# Side-chain swaps in a minibinder against GpW

The target is the GpW protein, or possibly one domain of it, with this sequence: MAFTIEQHTALAAAIAEGALSVRYADKSVTYRSLDEMMRILKLMATELGLNACNDGGRRYAAFSKGY

The site is a largely helical surface where alanines and larger nonpolar side chains lie among charged ones.

The starting binder has 82 residues: SPFSFAEILEIGGSIFSRFRDRAEAGKASRKHLRYGIMLVYLTMEVLGASQKEAREAIERMIKKLSPKQQRLHRRAAREALD

Backbone model:
């Protein structure tokens, strides 16, 4: 999956406000729950962290703890 | 990273303020506070902050809260980041 920083930031803002709908640059998405949004956000962070630090390690503890 | 640390702090602080406002209004459960801490941490890291920088920024944000809110957010931080 390919994610952008803009998508991550938009999802983060919606989660912070308790909203289930997010307006991305090209579309609006309505999620089923806050839990779903957090799961997707963690996937976004993982993908963006891997792209930003191609040869580096993980930058956040939650992902590292996942295994 | 195209973001300066000052910009990273501004974005992280804006997110933190939203959860702070919800907590002060009585609209944030223990789970929501955990999510708020995790959200600030992950966003700052994605924008280029180190783990140490993100943790220190969150601690400084928590220190600005009332004593009751500090206790709630510190518990949430332990659960989210440890």
């Amino acid at each position: 999956m390919a994610f952008t920083i803009e998508q991550h930031t938009a999802l983060a803002a919606a989660i912070a406000e308790g909203a289930l709908s997010v307006r991305y640059a090209d579309k609006s998405v309505t999620y089923r729950s806050l839990d779903e949004m957090m799961r997707i956000l963690k996937l976004m962070a993982t993908e963006l962290g891997l792209n930003a630090c191609n040869d580096g390690g993980r930058r956040y503890a939650a992902f590292s703890k996942g295994y | 990273s195209p973001f300066s640390f000052a910009e990273i702090l501004e974005i992280g602080g804006s997110i933190f303020s939203r959860f702070r406002d919800r907590a002060e209004a009585g609209k944030a459960s223990r789970k929501h506070l955990r999510y708020g801490i995790m959200l600030v941490y992950l966003t700052m890291e994605v924008l280029g902050a180190s783990q140490k920088e993100a943790r220190e920024a969150i601690e400084r944000m928590i220190k600005k809260l009332s004593p009751k809110q500090q206790r709630l957010h510190r518990r949430a931080a332990r659960e989210a980041l440890d």

Its second helix supplies most of the interface, assisted by the first helix and an N-terminal loop. All structures and binding effects here are computed rather than measured, and may be mistaken. Each step tests a swap in the parent sequence, meaning the best design so far, and only improvements are carried forward.

## Step 1: Glutamate in place of Phe19

After this swap, the binder is predicted to lose affinity relative to the parent sequence. Phe19, in the first helix, rests against the target's Ile15 and Ala16, whereas the glutamate variant has no reliable placement. A charged carboxylate is probably a poor cover for this nonpolar patch.

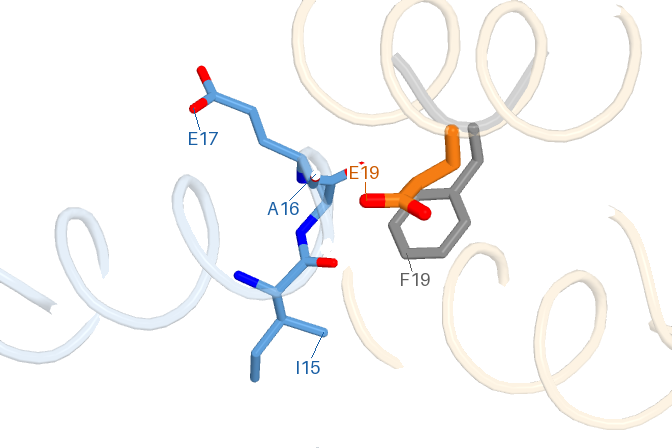
Glutamate (orange) in place of Phe19 (gray), overlaid on the parent's pose, with target Ile15, Ala16 and Glu17 (blue). Dashes in these pictures mark polar contacts in a single prediction; the text counts only contacts that most of the models share.

## Step 2: Phenylalanine in place of Leu39

If phenylalanine replaces Leu39, predicted binding goes down. From the second helix, leucine fits among the target's Ala12, Ile15, Ala16 and Leu41. With phenylalanine the docking becomes uncertain. Both side chains are hydrophobic, so the ring's size or shape is the likely difficulty.

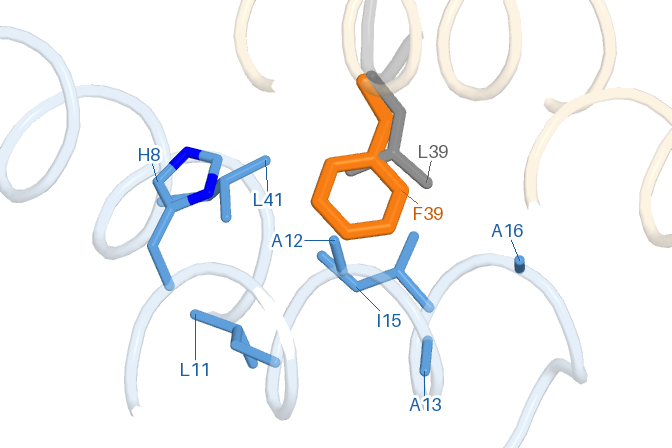
Phenylalanine in place of Leu39, overlaid on the parent's pose, with target Ala12, Ile15, Ala16 and Leu41.

## Step 3: Methionine in place of Arg18

One would expect this variant to bind more weakly than the parent sequence. Arg18, in the first helix, lies along the target's Ala16 and Glu17, while methionine's contacts cannot be assigned. Methionine keeps a long, flexible chain but lacks the positive charge that may suit the nearby glutamate.

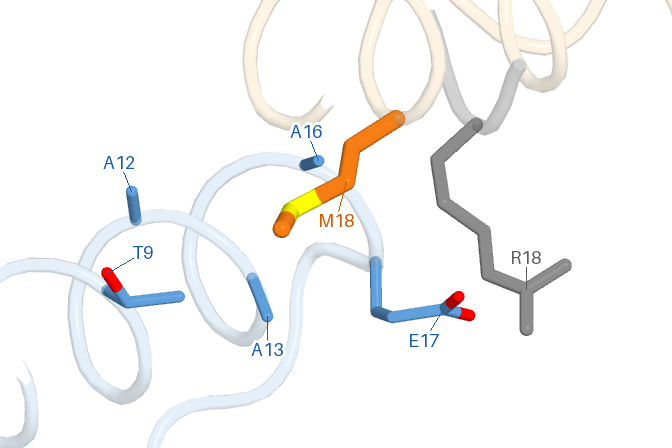
Methionine in place of Arg18, with target Ala13, Ala16 and Glu17.

## Step 4: Phenylalanine in place of Leu42

Against the parent sequence, this variant's modelled binding is weaker. Leu42, in the second helix, meets the target's Ala45, and the swap leaves no well-defined complex. Alanine lets helices approach closely, and an aromatic ring may hold them apart.

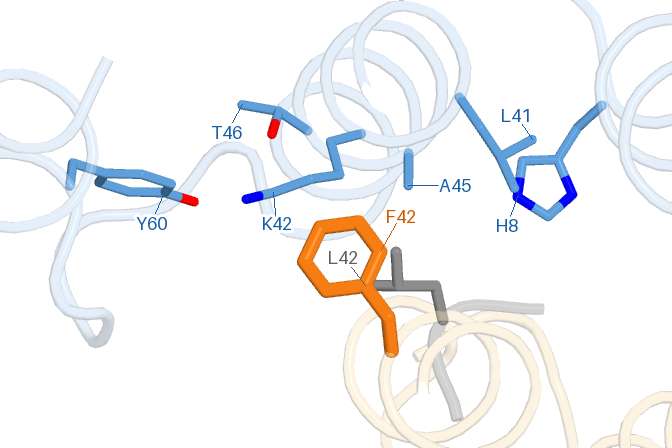
Phenylalanine in place of Leu42, with target Leu41, Lys42 and Ala45.

## Step 5: Lysine in place of Gln51

After this swap, the binder is expected to show about the same affinity as the parent sequence. Gln51, in the third helix, only grazes the target's Arg59, Tyr60 and Ala61, and lysine finds no lasting partner. Little seems to depend on that contact in this arrangement, and glutamine stays.

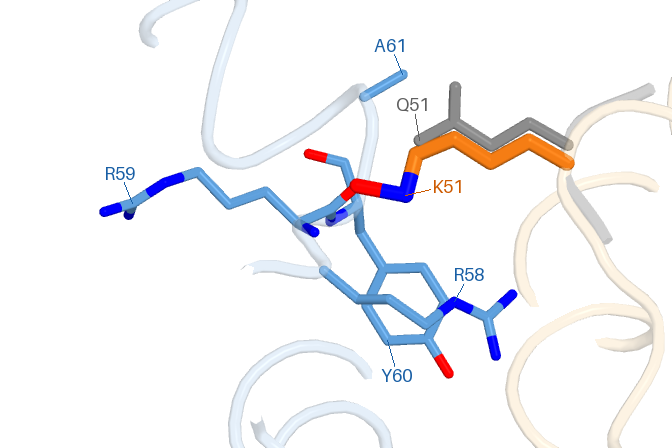
Lysine in place of Gln51, with target Arg59, Tyr60 and Ala61.

## Step 6: Tyrosine in place of Leu39

If tyrosine replaces Leu39, computed binding goes down. Leucine's fit against the target's Ala12, Ile15, Ala16 and Leu41 gives way to an uncertain arrangement. Tyrosine repeats phenylalanine's bulk and adds a hydroxyl that is costly to bury. Together, the two results suggest limited room here.

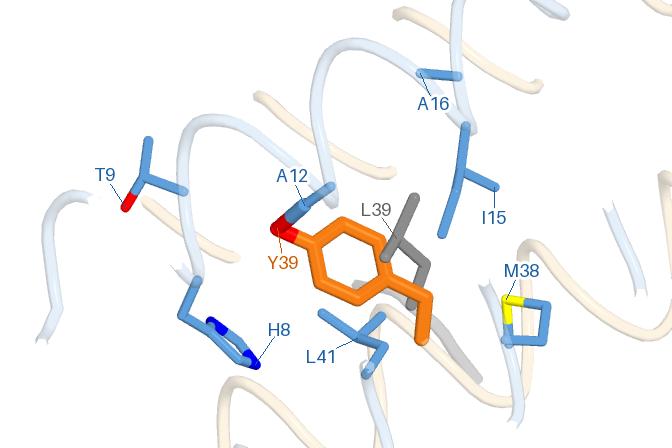
Tyrosine in place of Leu39, with target Ala12, Ile15, Ala16 and Leu41.

## Step 7: Glutamate in place of Gln51

One would expect this variant to bind about as tightly as the parent sequence. Glutamate could in principle pair with the target's Arg59, which glutamine brushes, but it forms no persistent contact. Neither charge offers an advantage, so the parent is unchanged.

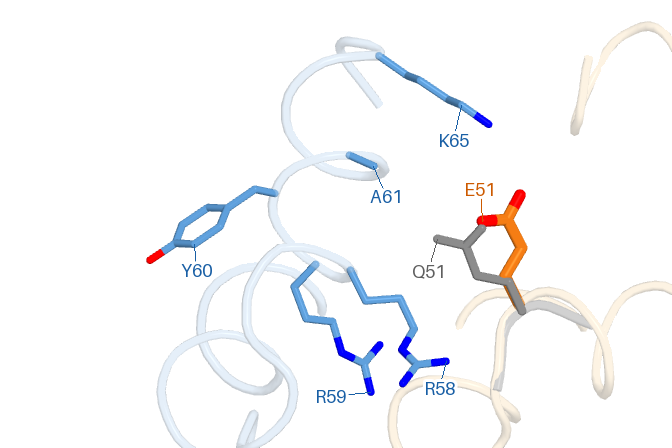
Glutamate in place of Gln51, with target Arg58, Arg59, Tyr60 and Ala61.

## Step 8: Lysine in place of Tyr35

Beside the parent sequence, this variant is predicted to be the weaker binder. Tyr35, in the second helix, covers the target's Leu34 and Met38 and hydrogen-bonds to its Asp35. The lysine variant cannot be placed with confidence. Lysine might attract the aspartate, but probably cannot replace the ring's broad packing surface.

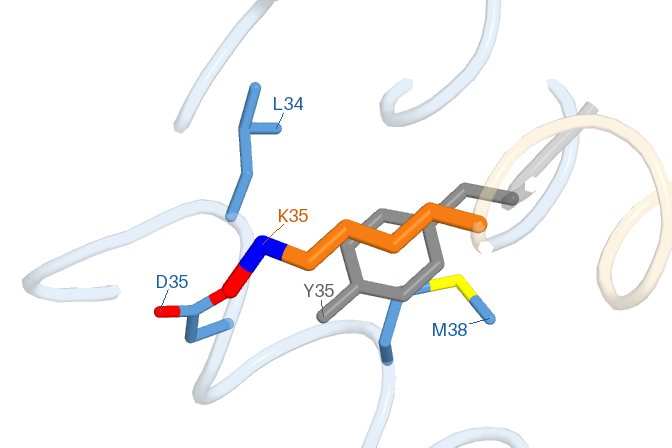
Lysine in place of Tyr35, with target Leu34, Asp35 and Met38.

## Step 9: Tryptophan in place of Tyr41

After this swap, the binder shows a predicted gain in affinity, and the variant becomes the parent sequence. Tyr41, in the second helix, has no regular partner, whereas tryptophan lies against the target's Arg59 and Phe63. Its larger ring system suits both arginine and aromatic neighbours, which may explain the gain.

The binder also shifts. Its Ile15 and Arg18 reach target Ala13, and its Arg22 reaches target Gly18. Meanwhile, its Phe19 leaves target Ile15 and its Val46 leaves target Leu48.

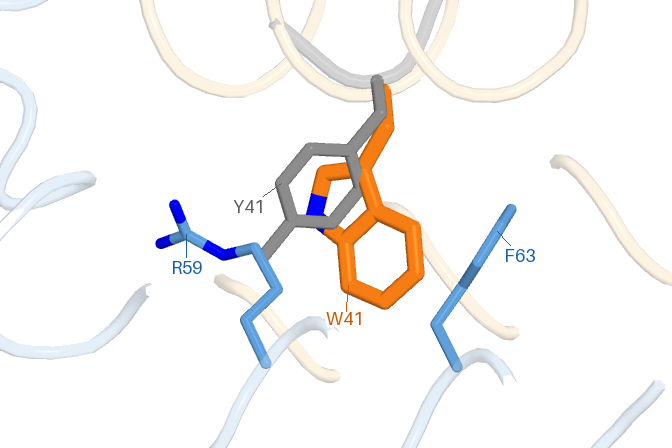
Tryptophan in place of Tyr41, with the earlier binder overlaid on the new pose beside target Arg59 and Phe63.

## Step 10: Glutamine in place of Asp82

If glutamine replaces Asp82, predicted binding goes up, and Gln82 joins Trp41 in the parent sequence. The swap removes a negative charge from the binder's C-terminal loop. Neither residue holds a contact with the target, so the contacts do not explain the gain.

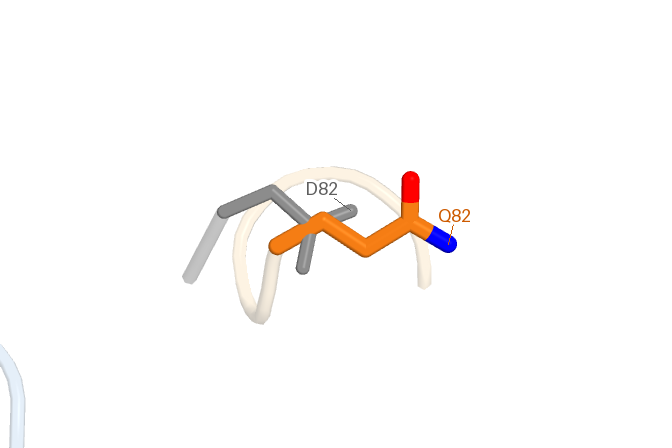
Glutamine in place of Asp82, with no target residue near enough to draw.

## Step 11: Histidine in place of Ile37

One would expect this variant to bind far more weakly than the parent sequence. Ile37 only skims the target's Phe63, yet histidine leaves the docking unresolved. So slight a contact hardly accounts for the loss. The polar ring may instead disturb the binder's own packing around its second helix.

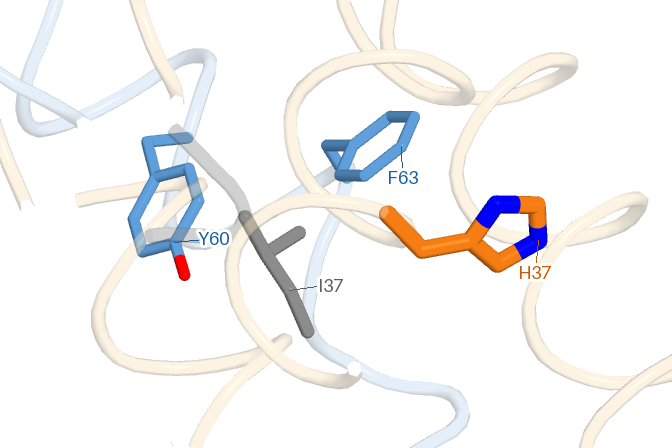
Histidine in place of Ile37, overlaid on the parent's pose, with target Tyr60 and Phe63.

## Step 12: Lysine in place of Gln51

Against the current parent sequence, this variant's modelled binding is far weaker. Gln51 now sits against the target's Phe63, and lysine yields no dependable complex. The same swap is neutral in step 5, where the position is only loosely engaged. Closer engagement may bring its charge too near the target's Arg58 and Arg59. A swap tolerated in one parent need not be tolerated in another.

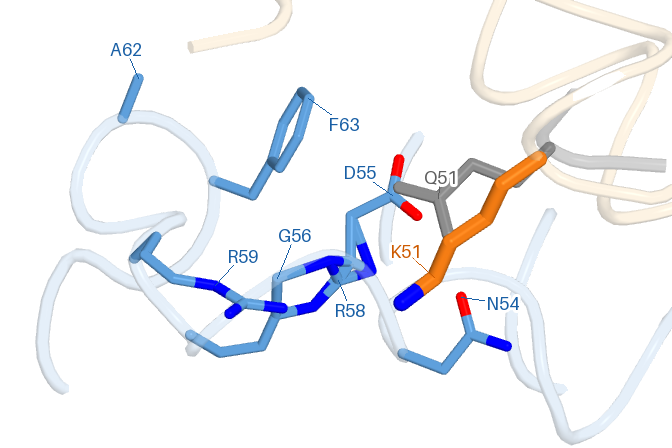
Lysine in place of Gln51, with target Arg58, Arg59, Ala62 and Phe63.

## Step 13: Tyrosine in place of Phe3

After this swap, the binder shows a computed loss in affinity. Either ring reaches from the N-terminal loop to the target's Ile5. Elsewhere, binder Leu39 gains contact with target Ala12, while binder Tyr35 loses target Leu34. The added hydroxyl may suit its nonpolar neighbour poorly, although the contacts do not settle the cause.

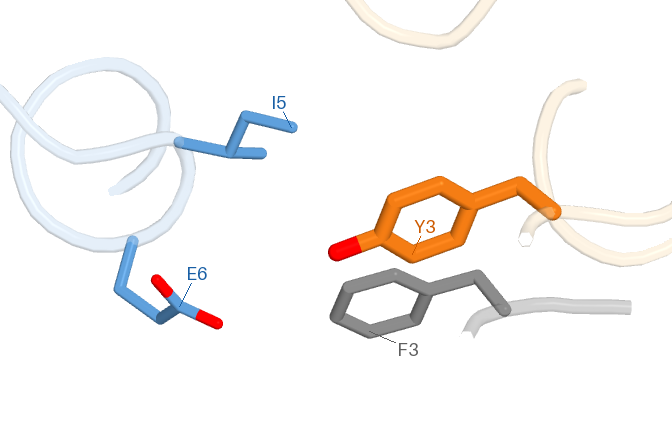
Tyrosine in place of Phe3, with target Ile5 and Glu6.

## Step 14: Lysine in place of Leu42

If lysine replaces Leu42, predicted binding falls sharply. In this parent, leucine presses against the target's Leu41, while the lysine variant has no clear binding position. The swap probably forces a charge into a hydrophobic contact, close to the like charge of target Lys42.

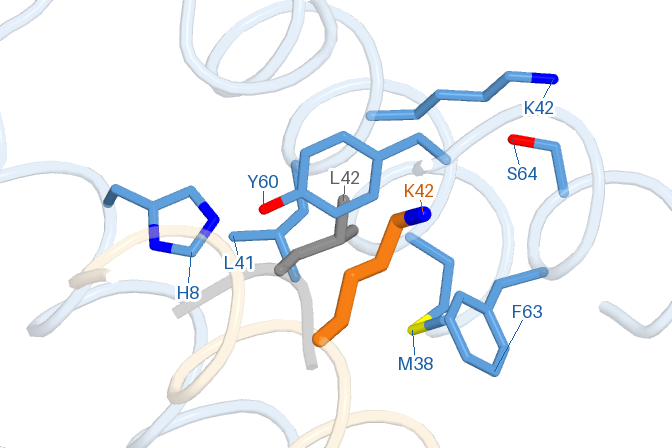
Lysine in place of Leu42, with target Met38, Leu41 and Lys42.

## Step 15: Isoleucine in place of Arg34

One would expect this variant to bind much more weakly than the parent sequence. Arg34, in the second helix, has no sustained contact with the target, yet isoleucine makes the binder's placement unreliable. Direct contacts offer no explanation, though the lost charge or altered helix stability might contribute.

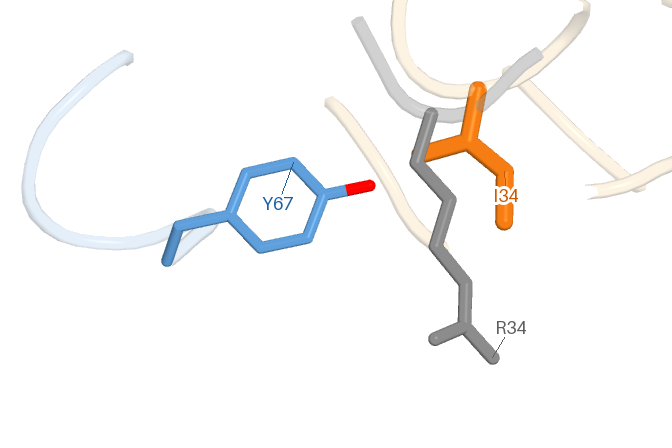
Isoleucine in place of Arg34, with target Tyr67.

## Step 16: Alanine in place of Leu39

Compared with the parent sequence, this variant's predicted binding is far stronger, and the swap is kept. Leucine touches the target's Ile15, Ala16 and Met38, whereas alanine meets its Ala12, and the binder repositions.

Binder Phe19 gains a backbone-to-backbone hydrogen bond with target Ala16. Binder His32 settles against that same alanine and hydrogen-bonds to the backbone of target Gly18. In exchange, binder Lys31 and Trp41 lose their packing against target Asp35 and Phe63, respectively, and binder Glu45 loses a salt bridge to target Arg59.

A small side chain plausibly lets the helices seat more closely, which also fits the losses with both aromatic rings here.

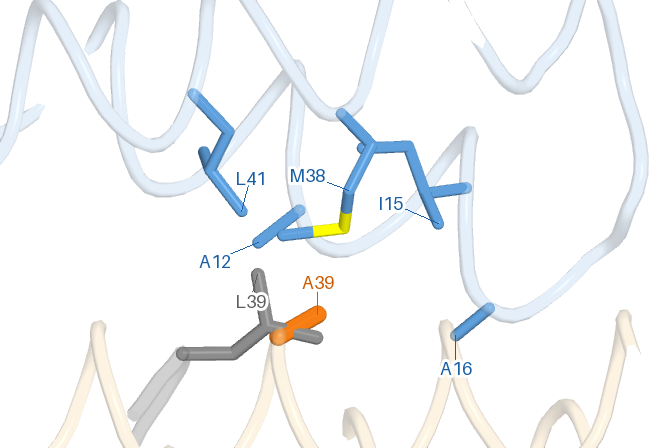
Alanine in place of Leu39, with target Ala12, Ile15, Ala16 and Met38.

## Step 17: Arginine in place of His32

After this swap, the binder is expected to lose affinity. His32, in the second helix, hydrogen-bonds to the target backbone at Ile15, Ala16 and Gly18 and nestles against the latter two. Arginine bonds to the backbone of target Glu17 instead. Binder Ala39 gains target Ile15, but target Ala16 loses both its packing with binder Arg18 and its backbone bond with binder Phe19. Arginine appears too long to preserve this close fit.

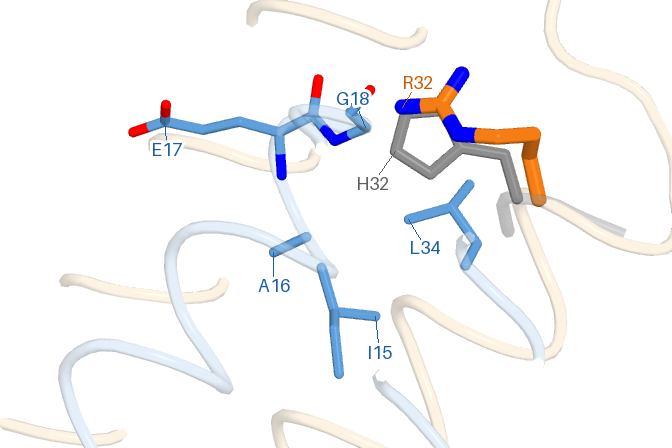
Arginine in place of His32, with target Ile15, Ala16, Glu17 and Gly18.

## The resulting design

The best design comes from step 16 and is predicted to bind far better than the starting binder. It carries tryptophan in place of Tyr41, glutamine in place of Asp82 and alanine in place of Leu39.

Its sequence is: SPFSFAEILEIGGSIFSRFRDRAEAGKASRKHLRYGIMAVWLTMEVLGASQKEAREAIERMIKKLSPKQQRLHRRAAREALQ

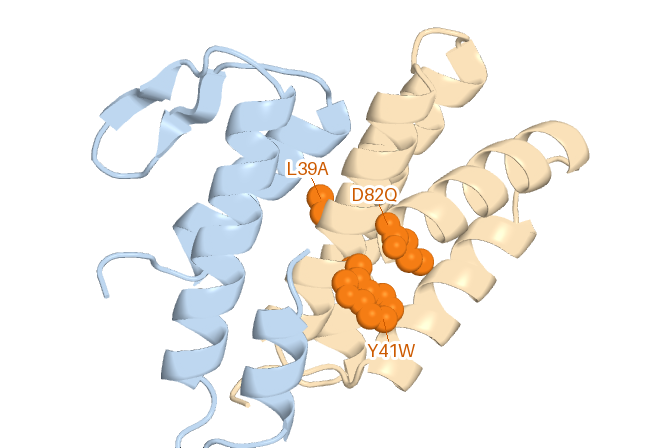
The whole final complex, with the target pale blue, the binder pale orange and the side chains that differ from the start as orange spheres.

## What GpW asks of a binder

The predictions favor a closely seated second helix, with small alanine at binder position 39 facing target Ala12, and leucine at 42 among target Leu41, Lys42, Ala45 and Tyr67. Rings are preferred nearby: histidine at 32 for the target backbone, tyrosine at 35 for target Leu34, Asp35 and Met38, and tryptophan at 41, which in the final complex hydrogen-bonds to target Tyr67. The binder's Met38 and Val46 add nonpolar packing, and its Lys31 pairs with target Asp35, although no swap tests these three.

Outside that helix, the models favor phenylalanines at binder positions 3 and 19, against target Ile5 and Ala16, and arginine at 18, which forms a salt bridge with target Glu17. They also favor the binder's Arg34, Ile37 and Gln82, for reasons the contacts leave unclear.

The predictions argue against aromatic bulk at binder positions 39 and 42, glutamate at 19, tyrosine at 3 and arginine at 32. They likewise disfavor lysine at 35 or 42, and at 51 once that position rests against the target.